# Editing an antibody Fv against a BrnT family toxin

The target is a BrnT family toxin from Eubacteriales.

Target sequence: MKVYQIGWTKDRINHIARHKIEPYEVEQVAFEDPHRLIMKVHVSYSDSNKFIYRLLGRTEGGRYLAFFFIPQGRGTVYPVTAREMDAAERRLYNANRR

Starting Fv, numbered sequentially along each chain: VH: QVQLQQSGAELVRPGTSVKISCKASGYTIPIFYLGWVKQRPGHGLEWIGDIETVIDEINYNEKFKGKATLTADTSSSTAYMQLSSLTSEDSAVYFCATNLGDKQYWGQGTTLTVSS VL: DIQMTQSSSSFSVSLGDRTTITCKASEDIKNVLAWFQQKPGNAPRLLISGASYLETGVPSRFSGSGSGKDYTLSITSLQTEDVATYYCQQTYSISETFGGGTKLEIK

In silico complex, binder last:
Amino acid sequence: MKVYQIGWTKDRINHIARHKIEPYEVEQVAFEDPHRLIMKVHVSYSDSNKFIYRLLGRTEGGRYLAFFFIPQGRGTVYPVTAREMDAAERRLYNANRR
Amino acid sequence: QVQLQQSGAELVRPGTSVKISCKASGYTIPIFYLGWVKQRPGHGLEWIGDIETVIDEINYNEKFKGKATLTADTSSSTAYMQLSSLTSEDSAVYFCATNLGDKQYWGQGTTLTVSS
Amino acid sequence: DIQMTQSSSSFSVSLGDRTTITCKASEDIKNVLAWFQQKPGNAPRLLISGASYLETGVPSRFSGSGSGKDYTLSITSLQTEDVATYYCQQTYSISETFGGGTKLEIK
Repeated sequence: MKVYQIGWTKDRINHIARHKIEPYEVEQVAFEDPHRLIMKVHVSYSDSNKFIYRLLGRTEGGRYLAFFFIPQGRGTVYPVTAREMDAAERRLYNANRR
Repeated sequence: QVQLQQSGAELVRPGTSVKISCKASGYTIPIFYLGWVKQRPGHGLEWIGDIETVIDEINYNEKFKGKATLTADTSSSTAYMQLSSLTSEDSAVYFCATNLGDKQYWGQGTTLTVSS
Repeated sequence: DIQMTQSSSSFSVSLGDRTTITCKASEDIKNVLAWFQQKPGNAPRLLISGASYLETGVPSRFSGSGSGKDYTLSITSLQTEDVATYYCQQTYSISETFGGGTKLEIK
């Protein structure tokens, strides 16, 4: 899977600001980190088998971010949230860099 | 059309607990975030806390730690707030709210009256 | 926690007048500020997000401004339907906070 565009809305920009994350940092992780990892997160919601994806990557400033999104087609994604990686996520990310 | 439907008004005695529900319907994208707000006459709006279900994160206003417990059942799109050890200061209208797309949605409010 | 202060609890204004409501944060909130209108018996209604972005369906007589710690909601040409209580809210921090509210009344 490839992420080509993030469909930012005002509410999503404000939401990730609560985690001290700016849209440009998520974009660095999603578009510019050659070591980014994308994986399916199975989440059961109401009447659907919708899947959320998790993207693990590093910013140019060296932050380790986890970005959660829903694909909307043609490489466009709906940004659900973003946060710093936990320890297990950092170990996974670093193990795949070499 | 997205709607947040809260459970009905509650009249309860001091020292008991109550659980208020907030059910979402009419959505096309699952709800991942629900916030809760308290309103007493003369005290305005107070943020109680919120829940982000995709990352299993719950945040509380320090004033409500130990008072409020937030949970969610993502399979039914329903969030819950339990209020414990009720006193007259807990008498208020309680709202749930979320953002979906560029729109904000509020429940209709649940009036809680704590009376001896 | 970031404290939000609305210095006036109420204003009495005449129809057609311009009024402003102020909100001060205890620290820089990077324009992550919302303004709400609430009428008795109703849930709050979002008017302004991001300090200055007018929400869809909100009359253009409403506007928001400010930066850093100091923010203002302006209402030009006050109408009868604008009689309400107005709250500011910061969502810059995870511990969100509201201002105390400002009630507009008709003289």

All structures and changes in binding here are computed, not measured.

## Design 1

How do VH G101A, VL Y92D and VL I94V together rate as a modification to predicted binding?

Neutral, most likely, so the starting Fv remains the reference, the best design so far. In CDR-L3, Asp92 gains a salt bridge and a backbone hydrogen bond with the target's Lys20, while the shorter Val94 largely loses hold of target Arg18. VH Ala101 stays marginal. Gains and losses may cancel.

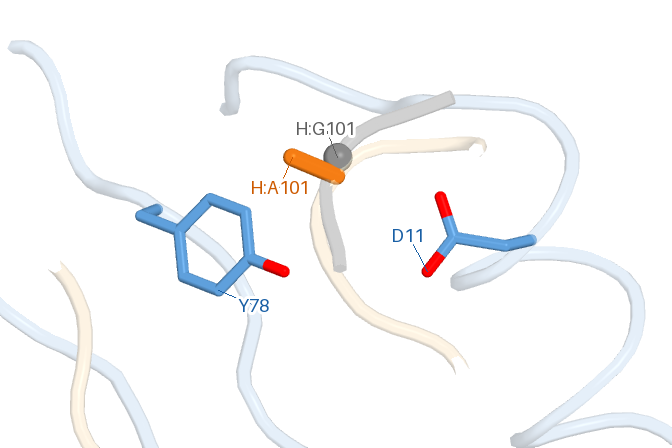
VH G101A near target Asp11 and Tyr78, with the old side chain gray, the new one orange and target residues blue. In every panel, a dashed line is a polar contact in that particular model; the description keeps to bonds found in a majority of the models.

## Design 2

Is VL I94Y predicted to help, hurt or be neutral?

It hurts. VL Ile94 rests against the target's Arg18, and the tyrosine variant cannot be placed reliably on the target. A rigid aromatic ring may be too bulky here.

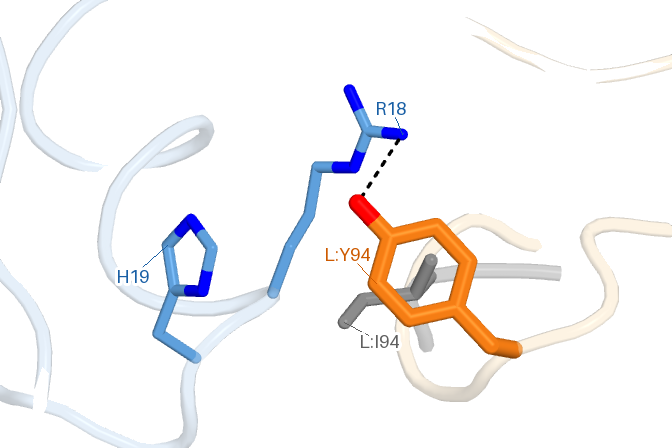
VL I94Y with target Arg18 and His19.

## Design 3

Is the VH N59D variant expected to be affinity-enhancing, affinity-reducing or neutral?

Strongly affinity-reducing in the prediction. Asn59, in CDR-H2, only grazes the target's Arg18, and the variant has no dependable binding arrangement. An acid near arginine looks attractive, but it might crowd the negative charge already on this loop.

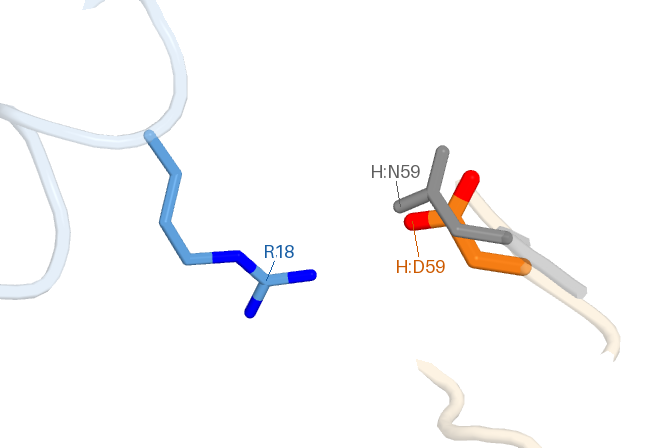
VH N59D with target Arg18.

## Design 4

With VH T28D, VH E52S and VL Y92W, is the Fv a weaker or stronger predicted partner?

Much weaker, it appears, and its position on the target becomes uncertain. In the reference, VH Thr28 makes a backbone hydrogen bond with target Lys50, VH Glu52 hydrogen-bonds to target His15 and Thr81, and VL Tyr92 is peripheral. Serine may be too short to replace the glutamate, but no edit can be singled out.

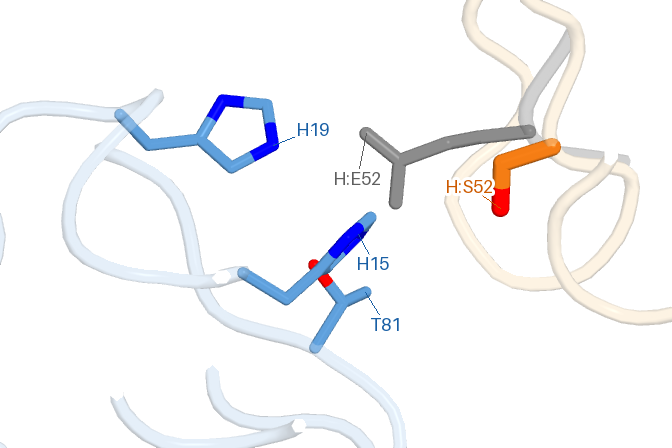
VH E52S with target His15, His19 and Thr81, the variant overlaid on the earlier design's pose.

## Design 5

How does VL Y92E compare with the reference in predicted binding?

It probably underperforms. VL Tyr92 brushes the target's Ala17, Arg18 and Lys20. Glutamate could in principle pair with those basic residues, but no trustworthy complex emerges, leaving the loss unexplained.

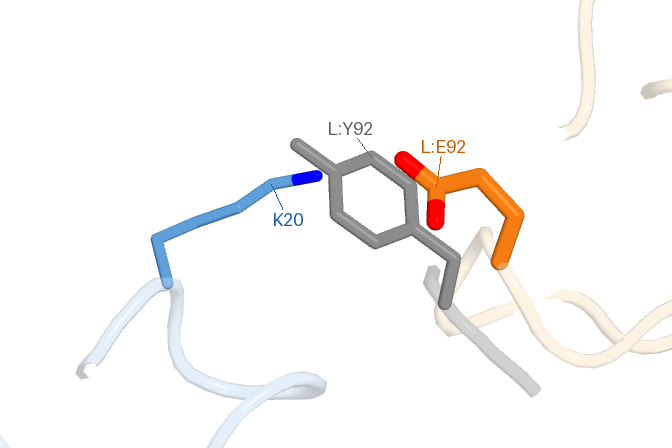
VL Y92E with target Lys20.

## Design 6

How does VL S49G rate as a modification to predicted binding?

Harmful, most likely. This framework serine only skims the target's Lys10, yet the variant finds no convincing placement. Glycine's flexibility may unsettle the neighboring CDR-L2.

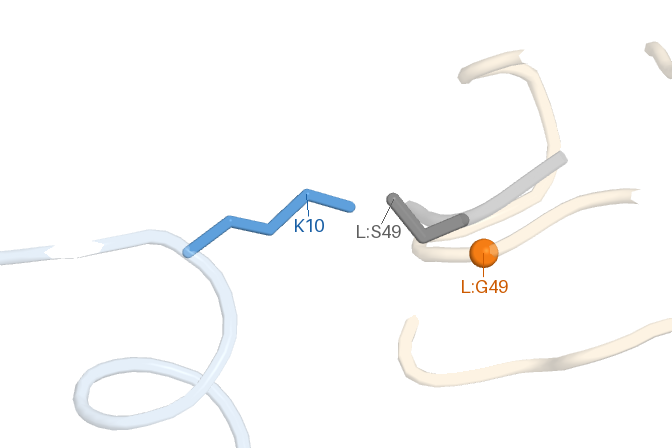
VL S49G with target Lys10.

## Design 7

Are VH I55V, VH E57Y and VL V32I together predicted to help, hurt or be neutral?

They hurt, and the modelled complex is unreliable. In the reference, VH Ile55 lies against target Phe68, Thr81 and Arg83, VH Glu57 grazes target His19, and VL Val32 meets target Asn14. Shortening the isoleucine could cost nonpolar contact, though the other edits may matter as much.

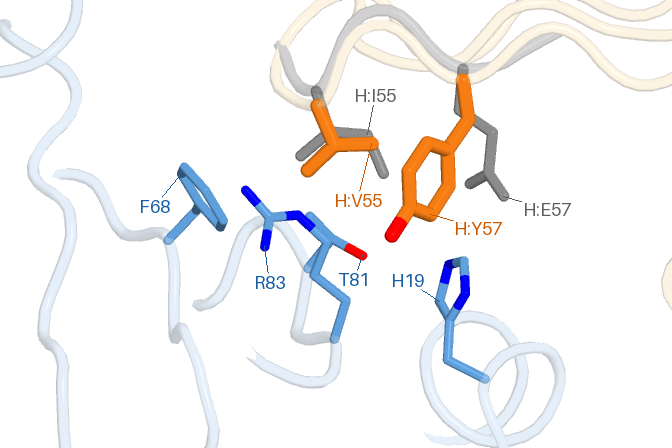
VH I55V and E57Y with target His19, Phe68, Thr81 and Arg83.

## Design 8

Is the VH Y33D variant expected to be affinity-enhancing, affinity-reducing or neutral?

Neutral in the prediction, so it is not kept. Tyr33, in CDR-H1, leans on the target's His15. Aspartate keeps that contact, adds a hydrogen bond to it and forms a salt bridge with target Arg12. Weakened packing around target Tyr45 and Ser46 may offset these gains.

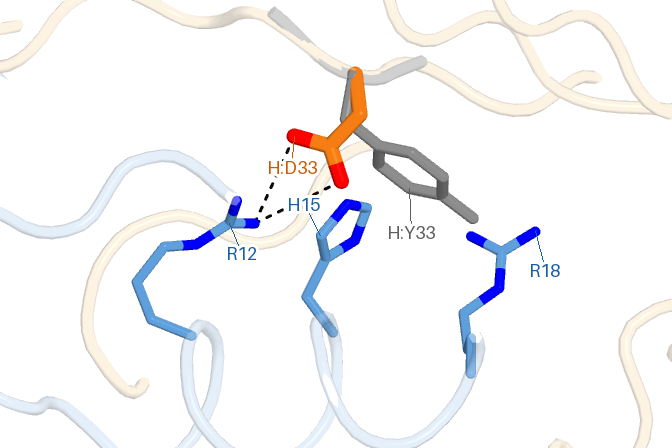
VH Y33D with target Arg12, His15 and Arg18.

## Design 9

Is the VH G101D variant a weaker or stronger predicted partner?

Stronger, it appears, and it becomes the reference. Like the glycine, Asp101 in CDR-H3 hardly engages the target's Thr9, Asp11 and Tyr78. Its neighbor VH Asp102, however, gains packing and a salt bridge with target Lys10. The benefit may be indirect, arising from how the loop sits.

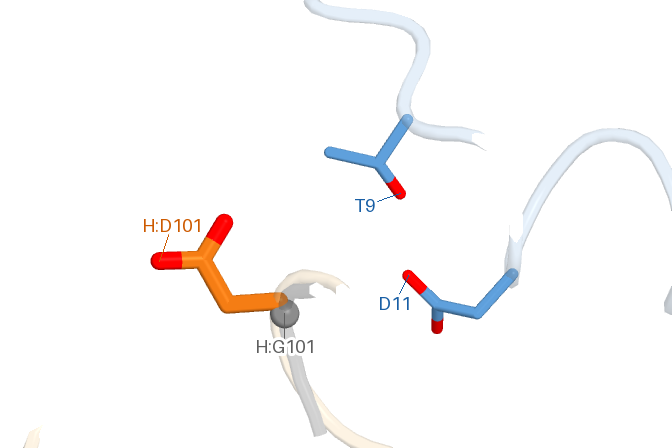
VH G101D with target Thr9 and Asp11.

## Design 10

How does a design with VH I31V, VL S52T and VL I94L compare with the reference in predicted binding?

It probably outperforms the reference, and all three edits carry forward. VL Leu94 keeps the contact with target Arg18 and reaches His19 too. VH Val31 gives up isoleucine's contacts with target Tyr45 and Ser46, while VH Pro30 moves against that tyrosine. VL position 52 stays uninvolved, and VL Tyr92 settles against target Lys20. Leucine is a plausible contributor, but its effect is not isolated.

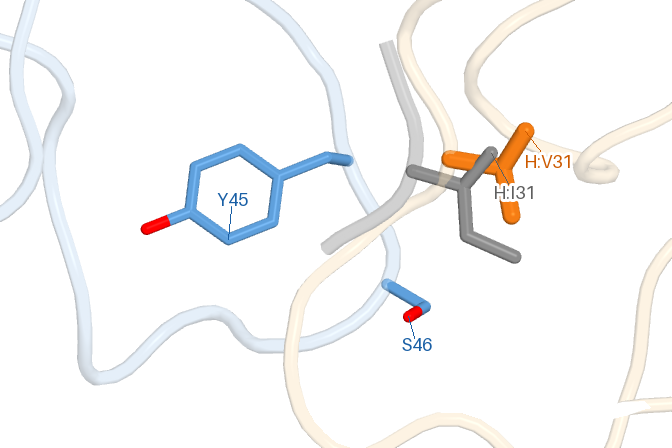
VH I31V with target Tyr45 and Ser46.

## Design 11

How does VH D102R rate as a modification to predicted binding?

Harmful, most likely. VH Asp102 forms a salt bridge with the target's Lys10 and hydrogen-bonds to the backbone of Lys10 and Asp11. Arginine removes the like-charge pairing with Asp11, but retains only contact with target Thr9 and a bond from its own backbone to Asp11. A short acceptor of hydrogen bonds seems better suited to the start of this target helix.

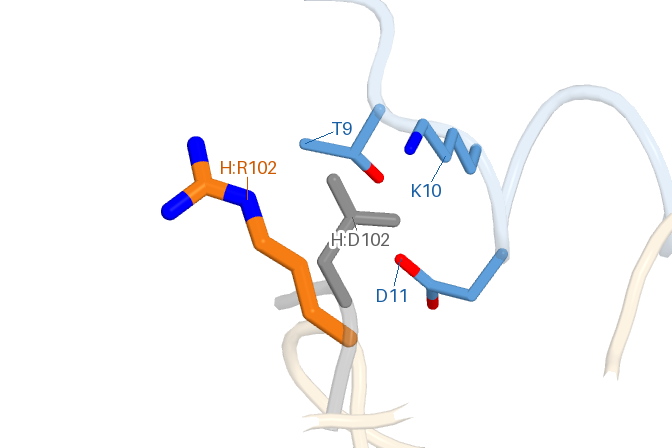
VH D102R with target Thr9, Lys10 and Asp11.

## Design 12

Is VL Y92P predicted to help, hurt or be neutral?

It hurts. VL Tyr92 now lies against the target's Lys20 and makes a backbone hydrogen bond with it. Proline loses both, and nearby VL Leu94 and Glu96 lose their contacts with target Arg18. Its constrained backbone may reshape CDR-L3.

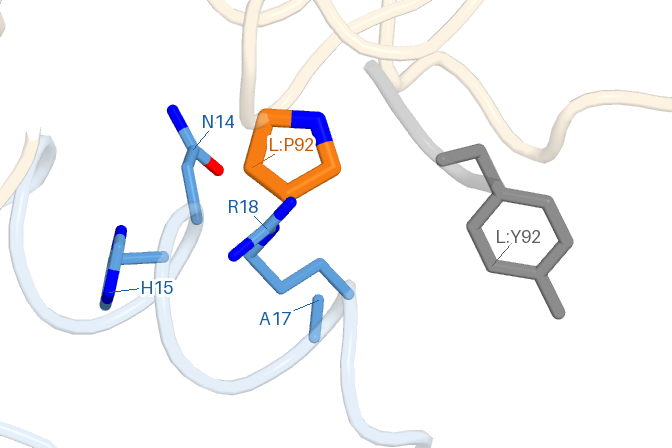
VL Y92P with target Asn14, His15, Ala17 and Arg18, the old binder overlaid on the new pose.

## Design 13

Is the VL L94Y variant expected to be affinity-enhancing, affinity-reducing or neutral?

Strongly affinity-reducing in the prediction. Tyrosine gains a hydrogen bond to the target's Arg18 but loses leucine's contact with His19. VH Glu52 also loses its salt bridge with that arginine and its hydrogen bond to target Thr81. The ring seems to disturb the surrounding polar network, consistent with design 2.

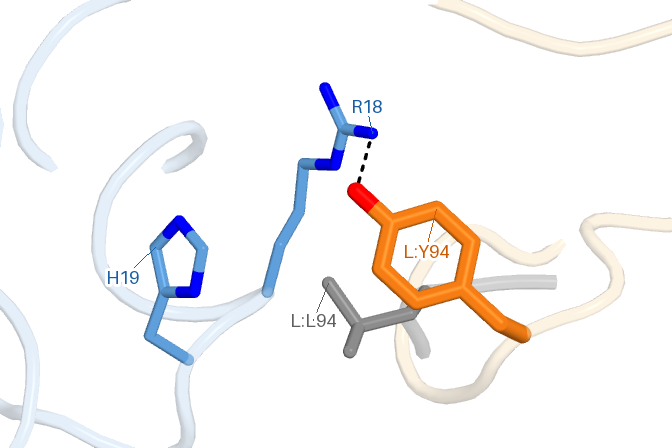
VL L94Y with target Arg18 and His19.

## Design 14

Is the VL Y53S variant a weaker or stronger predicted partner?

Stronger, it appears, making it the new reference. Tyr53, in CDR-L2, presses against the target's Lys10, whereas serine scarcely reaches it. VH Asp102 also loses its salt bridge with that lysine. The contacts do not explain the improvement.

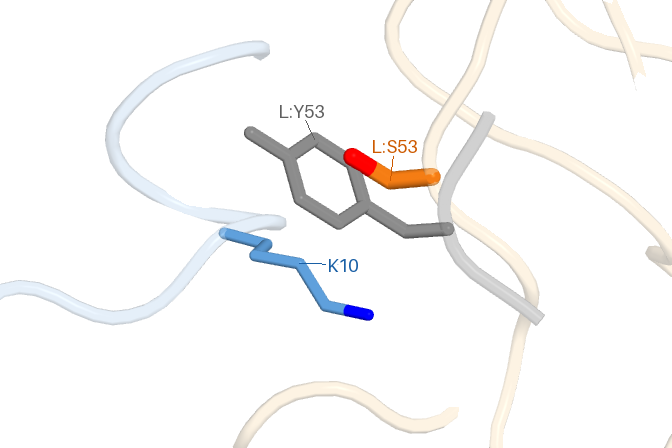
VL Y53S with target Lys10.

## Design 15

How does VL Y92D alone compare with the reference in predicted binding?

It probably underperforms. Aspartate keeps the backbone hydrogen bond with the target's Lys20 but trades tyrosine's packing for a salt bridge, and VL Lys30 ends up near that like-charged lysine. The ion pair may not repay these costs. This edit was neutral in design 1, but with companion edits and before the tyrosine had engaged.

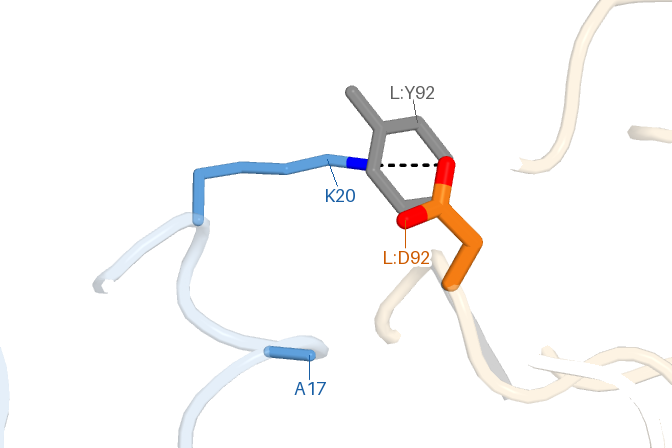
VL Y92D with target Ala17 and Lys20.

## Design 16

How does VH I29L rate as a modification to predicted binding?

Neutral, most likely, so isoleucine stays. Both residues nestle against the target's Tyr78, suggesting that this CDR-H1 position accepts either branching pattern.

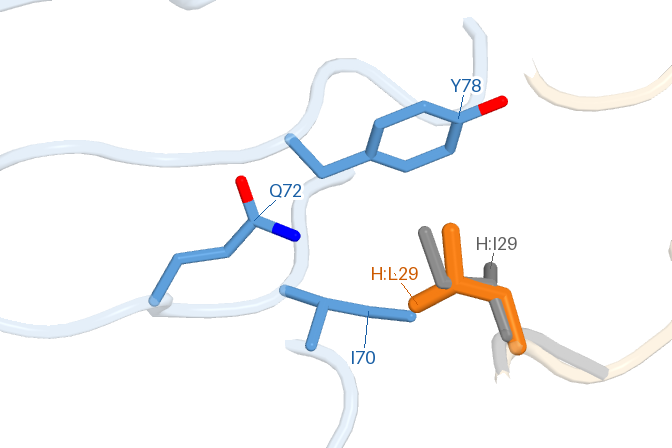
VH I29L with target Ile70, Gln72 and Tyr78.

## Design 17

Are VH E52F, VL S49G and VL S53R together predicted to help, hurt or be neutral?

They hurt badly, leaving no credible placement. VH Glu52 hydrogen-bonds to the target's His15, His19 and Thr81 and pairs with Arg18, bonds that phenylalanine cannot make. VL Arg53 could bring positive charge near target Lys10, and VL S49G was already unfavorable alone. The blame cannot be apportioned.

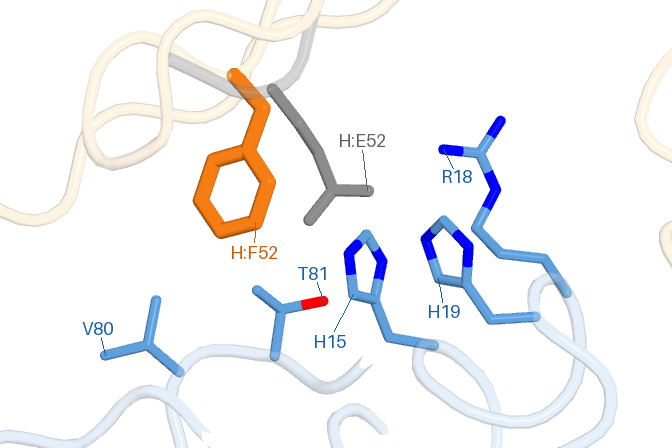
VH E52F with target His15, Arg18, His19, Val80 and Thr81, the variant overlaid on the earlier design's pose.

## Design 18

Is the VH Q104N variant expected to be affinity-enhancing, affinity-reducing or neutral?

Affinity-enhancing in the prediction, and it is kept. Neither amide makes lasting contact with the target from this CDR-H3 position. VH Val54 gains contact with target Val80, so a subtle repositioning may be responsible.

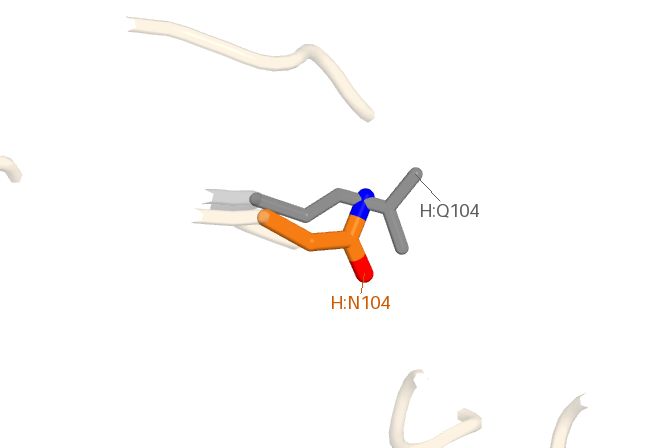
VH Q104N, with no target residue close enough to draw.

## What the predictions favor

Design 18 is the best overall, with a confidently modelled interface and far better predicted binding than the start. It carries VH I31V, G101D and Q104N, and VL S52T, Y53S and I94L.

Final sequence: VH: QVQLQQSGAELVRPGTSVKISCKASGYTIPVFYLGWVKQRPGHGLEWIGDIETVIDEINYNEKFKGKATLTADTSSSTAYMQLSSLTSEDSAVYFCATNLDDKNYWGQGTTLTVSS VL: DIQMTQSSSSFSVSLGDRTTITCKASEDIKNVLAWFQQKPGNAPRLLISGATSLETGVPSRFSGSGSGKDYTLSITSLQTEDVATYYCQQTYSLSETFGGGTKLEIK

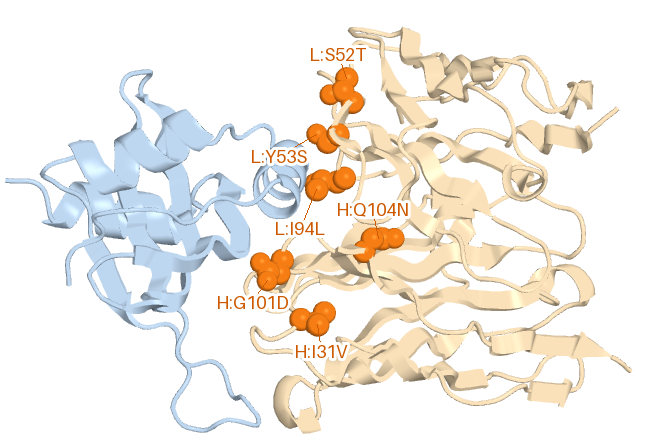
The final complex, with the target pale blue, the binder pale orange and side chains changed from the start as orange spheres.

On the target's helix, the predictions favor acidic partners. VH Asp50, Glu52 and Glu57 and VL Glu96 all pair with target Arg18, and VH Glu52 also bonds to target His15, His19 and Thr81. VL Glu55 pairs with target Lys10, while VH Asp102 holds the nearby target backbone and does better with aspartate than glycine beside it at 101.

On the target's strands, they favor nonpolar side chains. VH Phe32, Val54 and Ile55 cover target Ile52, Phe68, Ile70 and Val80, and isoleucine or leucine at VH 29 meets target Tyr78. In VL, they favor an aliphatic residue such as leucine at 94 against target Arg18, tyrosine at 92 against target Lys20, and serine over tyrosine at 53.

They disfavor tyrosine at VL 94, proline or an acid at VL 92, glycine at VL 49, arginine at VH 102 and aspartate at VH 59. Both designs replacing VH Glu52 fare far worse, though each carries other edits. Extra charge pairs do not by themselves improve predicted binding, so the safer edits appear to be those that leave the network around target Arg18 intact.